# A nanobody against a cytochrome c5 family protein

The target is a cytochrome c5 family protein from Pseudomonadota, possibly a single domain of it. The site combines a helical surface with an adjoining loop.

Target sequence: MMRRLLLVPAVLLLAACQSEPPPAKPLTPEQSAALKPAGVRLAGLYEQACKSCHTVPDTGAPLTGDRTQWDARWAKGEAALLESTIRGLNGMPAGGQCFACSPDDYTALIRFMAGRD

Starting nanobody: EVQLVESGGGLVQAGGSLRLSCAASGFTSPRPMSYWYRQAPGKEREWVAAINGNGYKFYADSVKGRFTISRDNSKNTVYLQMNSLKPEDTAVYYCNVHVRPNPGNSEDYWGQGTQVTVSS

Modelled complex:
Amino acid sequence: MMRRLLLVPAVLLLAACQSEPPPAKPLTPEQSAALKPAGVRLAGLYEQACKSCHTVPDTGAPLTGDRTQWDARWAKGEAALLESTIRGLNGMPAGGQCFACSPDDYTALIRFMAGRD
Amino acid sequence: EVQLVESGGGLVQAGGSLRLSCAASGFTSPRPMSYWYRQAPGKEREWVAAINGNGYKFYADSVKGRFTISRDNSKNTVYLQMNSLKPEDTAVYYCNVHVRPNPGNSEDYWGQGTQVTVSS
Repeated sequence: MMRRLLLVPAVLLLAACQSEPPPAKPLTPEQSAALKPAGVRLAGLYEQACKSCHTVPDTGAPLTGDRTQWDARWAKGEAALLESTIRGLNGMPAGGQCFACSPDDYTALIRFMAGRD
Repeated sequence: EVQLVESGGGLVQAGGSLRLSCAASGFTSPRPMSYWYRQAPGKEREWVAAINGNGYKFYADSVKGRFTISRDNSKNTVYLQMNSLKPEDTAVYYCNVHVRPNPGNSEDYWGQGTQVTVSS
């Protein structure tokens, strides 16, 4: 179910401003690949462990920043997403191959990829 | 040439404790990502605990506060200390190790399993 977006009707004023952002749109792999988390540590972990699968098509992995792919997964809850990341899921290897991530690192990476940071 | 051997399983009364060991050999990496899984009869294998190369530990909700994963690098052995055991913990427990021999690839190794039976 799409998030409710409030659009100011253009019919009344033609130049009316929107009161809420437009609905989420899919990202291209190039748009997804341009995103990076804040901070040198988190950006390094993301580059080494997550980016190669989460910014290319046809891996089965939801694209980083693409809320049309992430919203249903996010609805499962952060704890469930962390557990799936740690134990592995389908084509995602256990731990996402992040041999150095702390629990806080995982939480931050998941929020970043899901567009919730 | 990589081998994982679990030990320490057995029969124990509810409320008791067991310590499982997973001895690893044949690895070239000193800090693999190590996991414990378990499988009860008629159920799918489920994740129990993990320890990564930096020593951060992770637990399934069902075992938090009762189980502790640890590693002794000098013995290439991963442990699972299981306290306050319940009949629901009855399962074959498997050691699982991930290593990354090449960028963009990982290898996944499993032991043969050790039986844990918790009687009420």

Numbering runs sequentially along each chain, not by an antibody scheme. Every structure and binding outcome here is computed, not measured.

The target's helices present E83, I86, R87, P103 and Y106, and its loop runs from A94 to S102, with F99 in the middle. Initially, the binder's framework residues Y37 and W47 meet the helical surface, CDR2 follows the loop, and CDR1 bridges the two. Each step is compared with the parent sequence, meaning the best design so far.

## CDR2 along the target's loop

Y56W is predicted to be neutral, so the parent sequence stays. Tryptophan lies against the target's C101, S102 and P103 just as tyrosine does, and the larger ring finds no new partner.

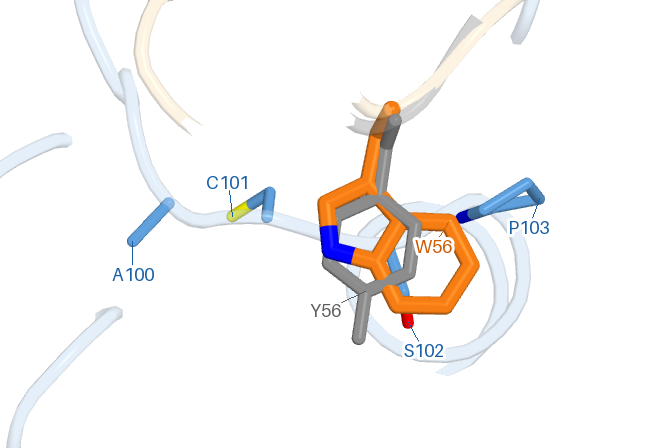
Y56W beside target A100 to P103, with the old side chain gray, the new one orange and target residues blue. Here and below, any dashes link polar atoms that lie close in one sampled model; the description keeps to bonds found in a majority of the models.

G53V/Y56A ranks worse and yields no reliable pose. The binder's G53 makes a backbone-to-backbone hydrogen bond with target F99, which a branched valine might disturb, while alanine removes the ring at 56. Either could be responsible.

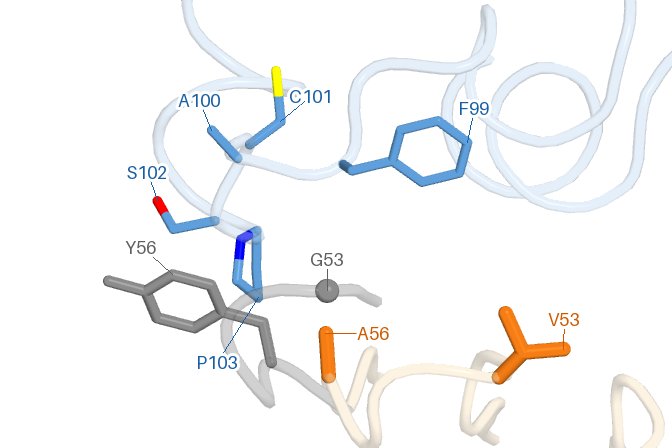
G53V/Y56A with target F99 to P103.

N52S is predicted to impair binding, and the model cannot place the binder confidently. The binder's N52 packs against target F99 and hydrogen-bonds to the backbone of F99 and C101. Serine is probably too short to cover that span.

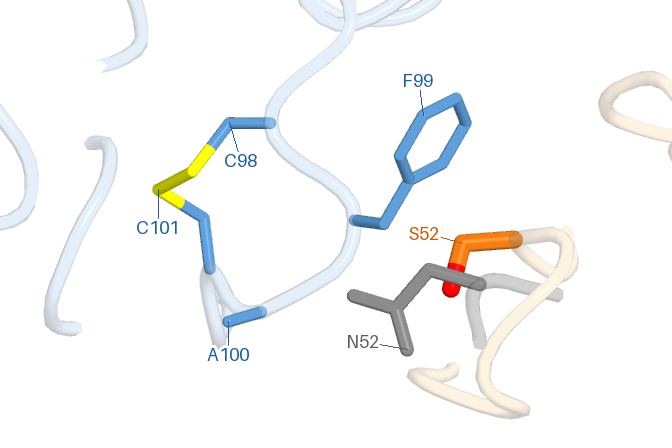
N52S with target C98 to C101.

## CDR1 and the flanking loops

With R31E, computed binding goes up sharply, and this becomes the parent sequence. In CDR1, arginine has no consistent partner and glutamate only grazes target F99, while the binder's M33 gains contact with target I86. These changes hardly explain so large an effect; the charge reversal may act through electrostatics or loop conformation.

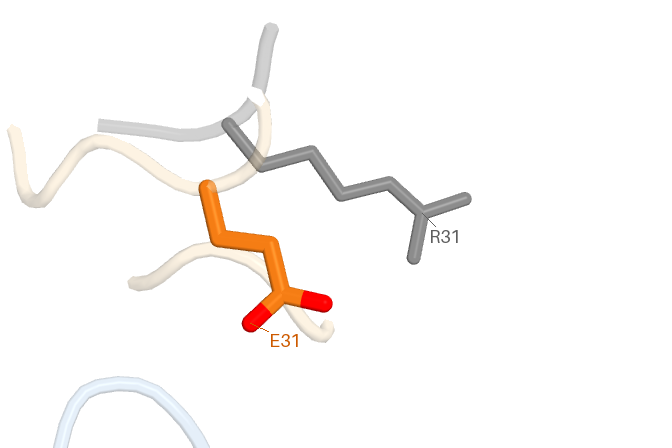
R31E, with no target residue near enough to be drawn.

Y35N/V99N is predicted to be strongly deleterious, leaving no dependable pose. The binder's Y35 hydrogen-bonds to the backbone of target I86 and G95 and rests against I86 and A94, whereas its V99, in CDR3, just brushes target F99. Losing the tyrosine is the likelier cause, though the pair cannot establish that.

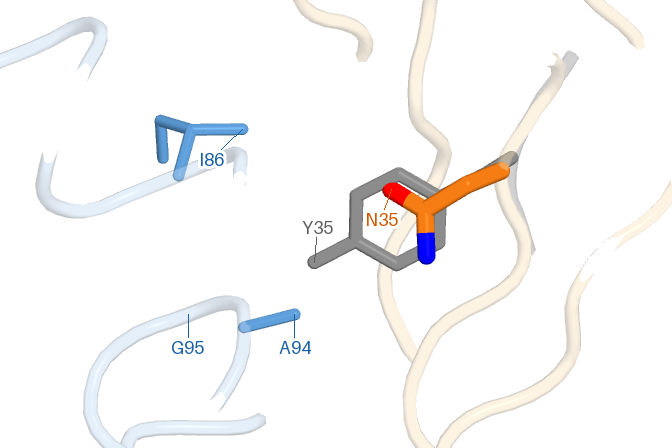
Y35N with target I86, A94 and G95.

Y56T/S106T ranks much worse, with an uncertain pose. Threonine probably cannot replace the ring's broad contact with target C101 to P103. The binder's S106 only skims target Q97, but its share of the effect is unresolved.

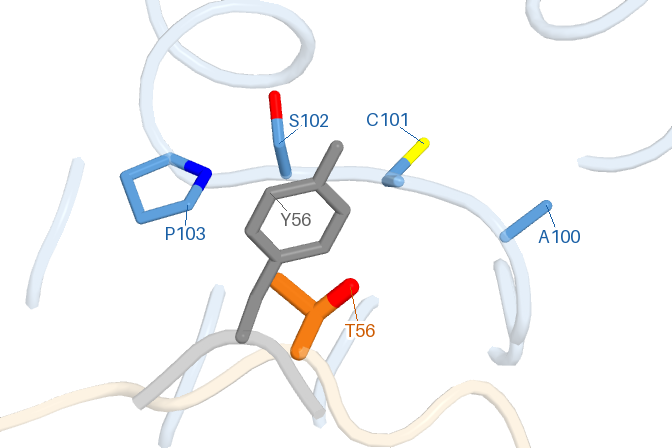
Y56T with target A100 to P103.

For M33F, the predicted effect is negative. Methionine reaches target I86, G95 and F99; phenylalanine keeps G95 and F99 but loses I86. A flexible chain seems to fit between helix and loop better than a rigid ring.

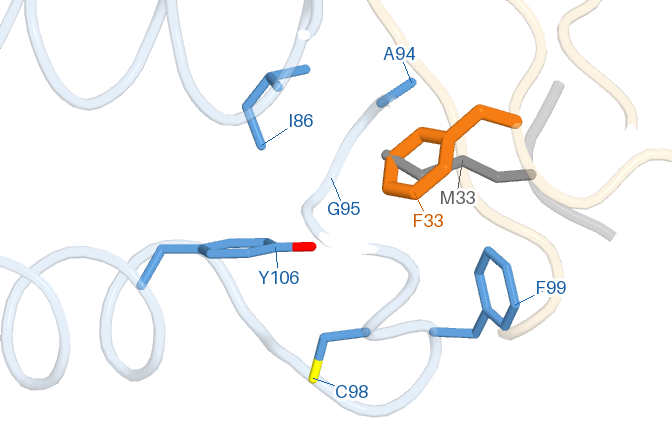
M33F with target I86, A94, G95, C98, F99 and Y106.

## The aromatic residues around target P103

Y56L is predicted to impair binding. Leucine makes only glancing contact with target C101 and P103, and the binder shifts. Its Y35 and Y37 gain contacts with target R87 and E83, respectively, but M33 leaves G95 and F99, and Y35 loses its bond to I86. The flat ring apparently helps hold the binder on the loop.

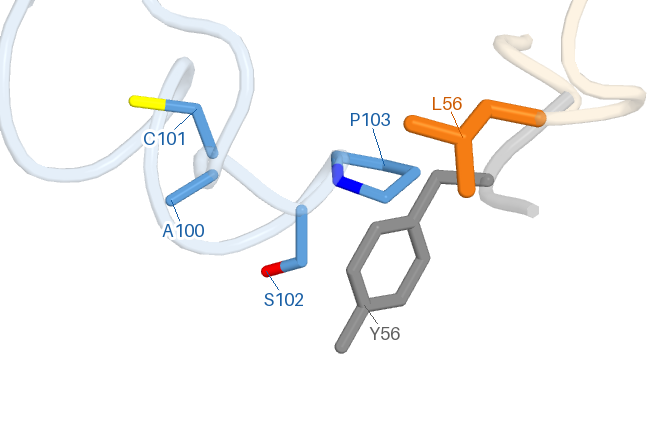
Y56L with target A100 to P103.

F58N sends computed binding steeply down, and no trustworthy pose emerges. The binder's F58 sits against target I86, P103 and Y106, a largely hydrophobic patch that a small polar amide should cover poorly.

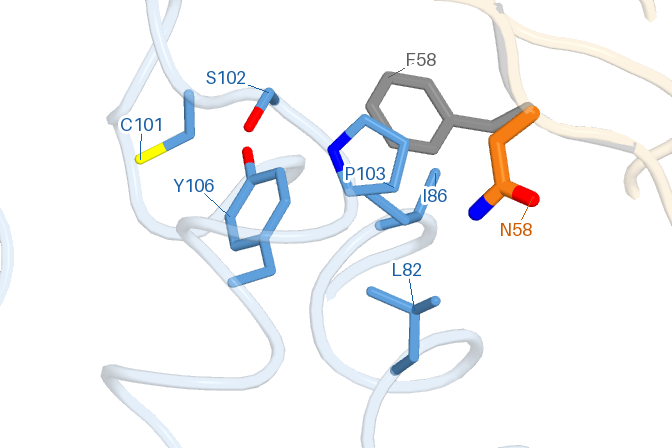
F58N laid onto the parent's pose, with target residues including I86, P103 and Y106.

F58L also ranks far worse, again without a secure pose. Leucine is nonpolar, so hydrophobicity alone seems insufficient: this patch probably needs the ring's reach and flat face.

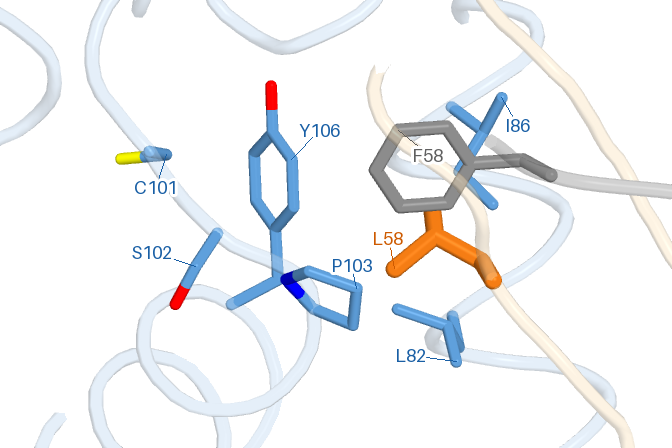
F58L with target residues including I86, P103 and Y106.

## Between target I86 and F99

The predicted effect of Y35W/N54W is strongly negative. In a shifted pose, W35 lies on target E83, I86 and R87 without the tyrosine's backbone bonds, and W54 trades the asparagine's bond and packing at A100 for contact with F99. The binder's Y37 and N96 gain hydrogen bonds to the helix, but M33 loses the loop and W47 loses I86. The new polar contacts apparently cannot compensate.

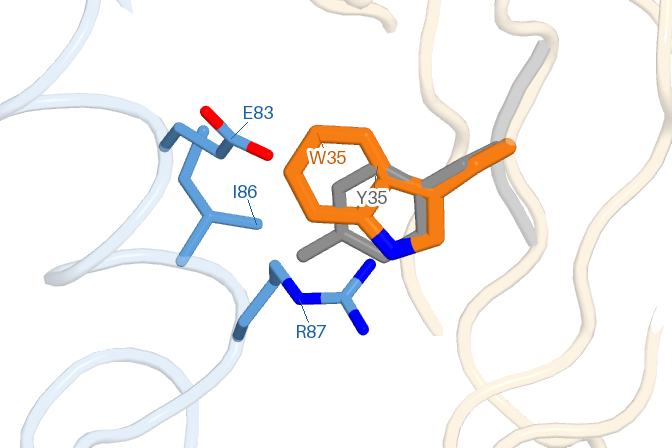
Y35W, with the old binder laid onto the new pose, beside target E83, I86 and R87.

Y35P is predicted to be highly deleterious, and the binder's placement becomes unreliable. Proline removes both the ring and the hydroxyl that serve target I86, A94 and G95, and it may also distort the binder's strand.

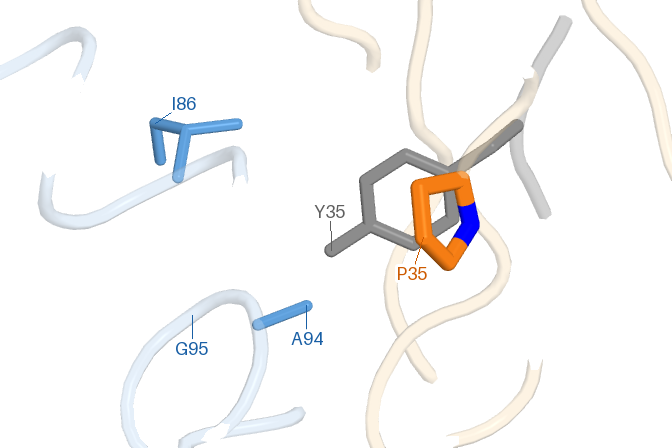
Y35P with target I86, A94 and G95.

N52W is predicted to improve binding and joins R31E in the parent sequence. Asparagine touches target F99 and bonds to the C101 backbone. Tryptophan spreads across I86, G95, F99 and Y106, with hydrogen bonds to the C98 backbone and Y106. Nearby, the binder's M33 exchanges target I86 for A94, Y37 packs against R87, and N54 bonds to the F99 backbone, although Y35 loses A94 and G95. The indole seems to fill space that asparagine, and presumably serine, leaves open.

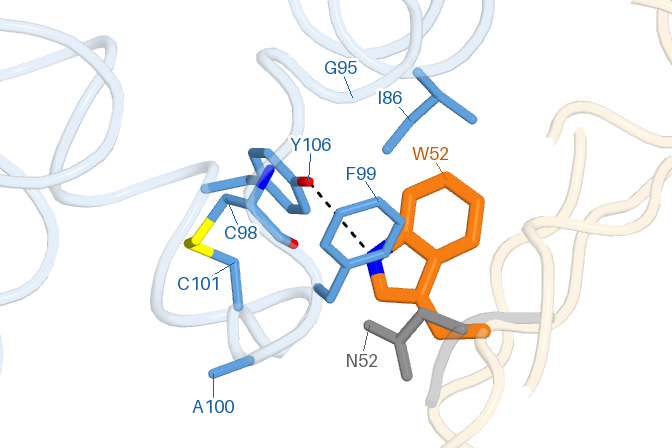
N52W with target residues including I86, G95, C98, F99 and Y106.

A50Y/K57Y ranks far worse and gives no convincing pose. The binder's A50 and K57 lightly touch target I86 and P103, respectively. A tyrosine at 50 could crowd the interface, but the two replacements are not separated.

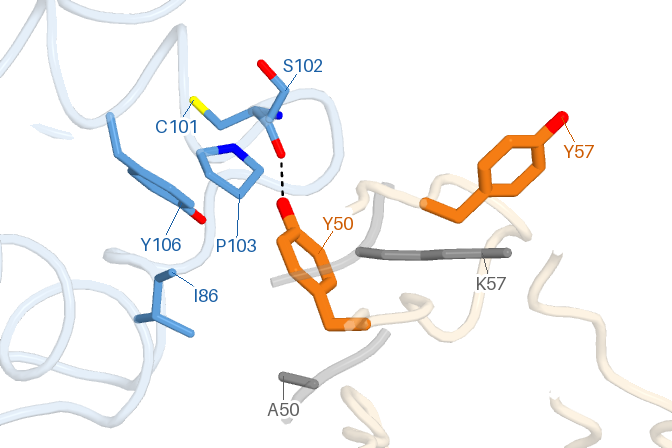
A50Y/K57Y with target I86, C101 to P103 and Y106.

With N54A, computed binding falls markedly. The hydrogen bond to the target's F99 backbone disappears, alanine finds no lasting contact, and the binder's Y37 loses target R87. The amide probably pins this edge of CDR2 to the loop.

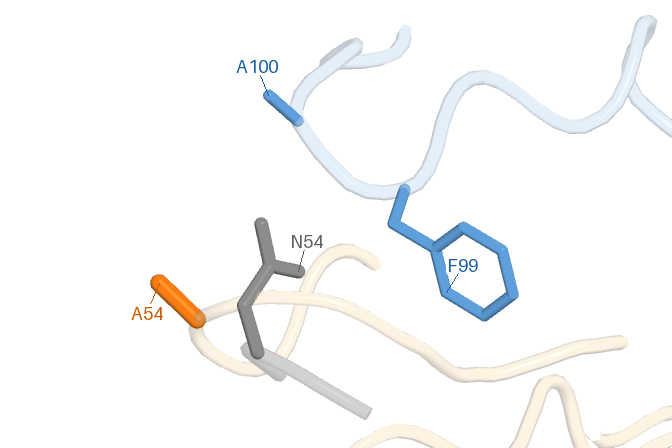
N54A with target F99 and A100.

## The rim and the CDR2 aromatics

P32Y/N105G is predicted to be beneficial, and both replacements are carried forward. In CDR1, Y32 grazes target F99, where proline has no regular contact; CDR3 position 105 has no stable partner before or after. The binder's M33 gains target C98, while R100 loses a hydrogen bond to Q97. The contacts offer little explanation, and neither replacement can be credited alone.

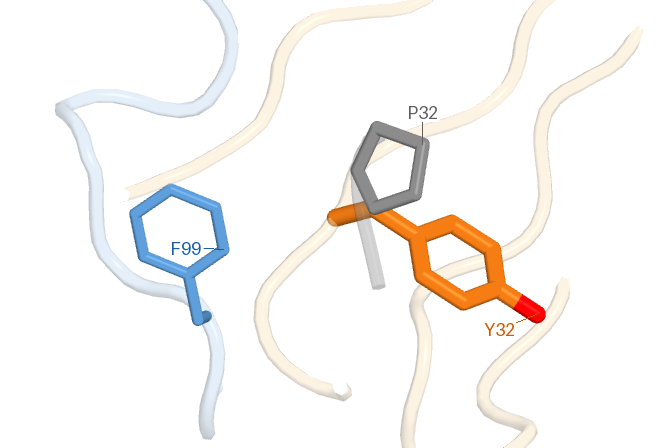
P32Y with target F99.

On this parent sequence, F58L is predicted to impair binding severely, with no well-defined pose. Phenylalanine here covers target I86, S102, P103 and Y106, and the neighbouring W52 does not appear to make it dispensable.

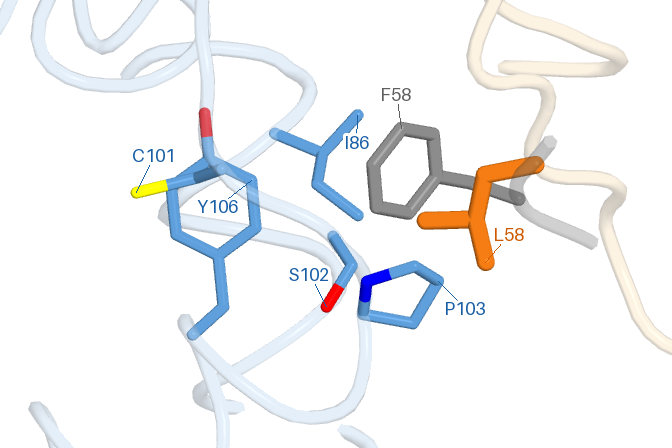
F58L with target I86, C101 to P103 and Y106.

Y56L ranks much worse in this background, a larger drop than before. Tyrosine now spans target A100 through P103, whereas leucine retains only S102, which again suggests that this stretch needs a broad ring.

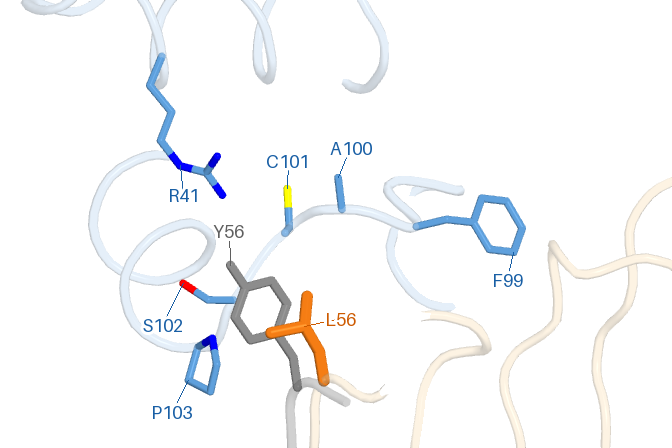
Y56L with target R41 and F99 to P103.

For F58N/R100Y, the predicted effect is strongly negative and the pose is unresolved. The pair removes the ring from the target's I86 patch and replaces the CDR3 arginine that lies against target F99. F58N alone ranks far worse on an earlier parent, so it may suffice here; the effect of R100Y is unknown.

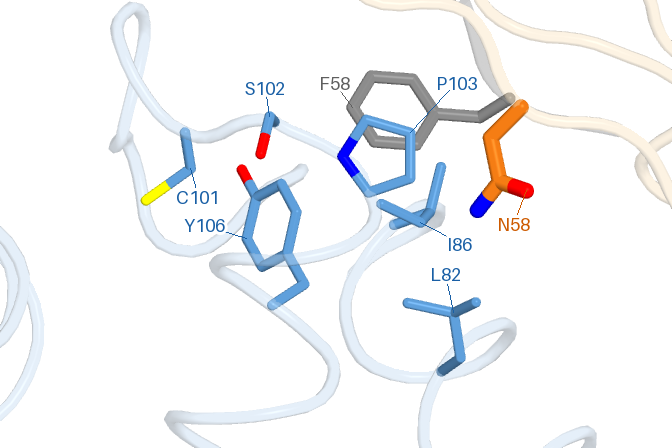
F58N laid onto the parent's pose, with target L82, I86, C101 to P103 and Y106.

## The whole interface

The best design carries R31E/P32Y/N52W/N105G. It ranks far better than the start, and its interface is predicted with confidence.

Final nanobody: EVQLVESGGGLVQAGGSLRLSCAASGFTSPEYMSYWYRQAPGKEREWVAAIWGNGYKFYADSVKGRFTISRDNSKNTVYLQMNSLKPEDTAVYYCNVHVRPNPGGSEDYWGQGTQVTVSS

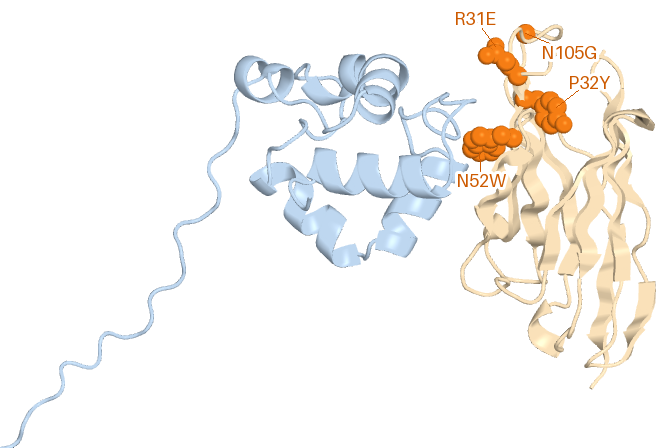
The final complex, with the target pale blue, the binder pale orange and side chains that differ from the start as orange spheres.

For this target, the predictions favor aromatic coverage of the surface between helices and loop, secured by hydrogen bonds to the target's backbone. On the binder, that means tryptophan at 52 spanning target I86, F99 and Y106, phenylalanine at 58 over I86, P103 and Y106, and tyrosine at 56 along A100 to P103, where tryptophan ranks equally in the starting background. Tyrosine at 35 and asparagine at 54 supply backbone bonds to target I86 and F99, while a flexible methionine at 33 follows the loop. Framework Y37 and W47 meet the helix throughout, but are never replaced.

At the rim, the predictions prefer glutamate to arginine at 31, and favor Y32 with G105 as a pair. They argue against aliphatic or small polar side chains at 56 and 58, serine at 52, alanine at 54, proline at 35, phenylalanine at 33, and poses that gain helix contacts at the expense of the loop.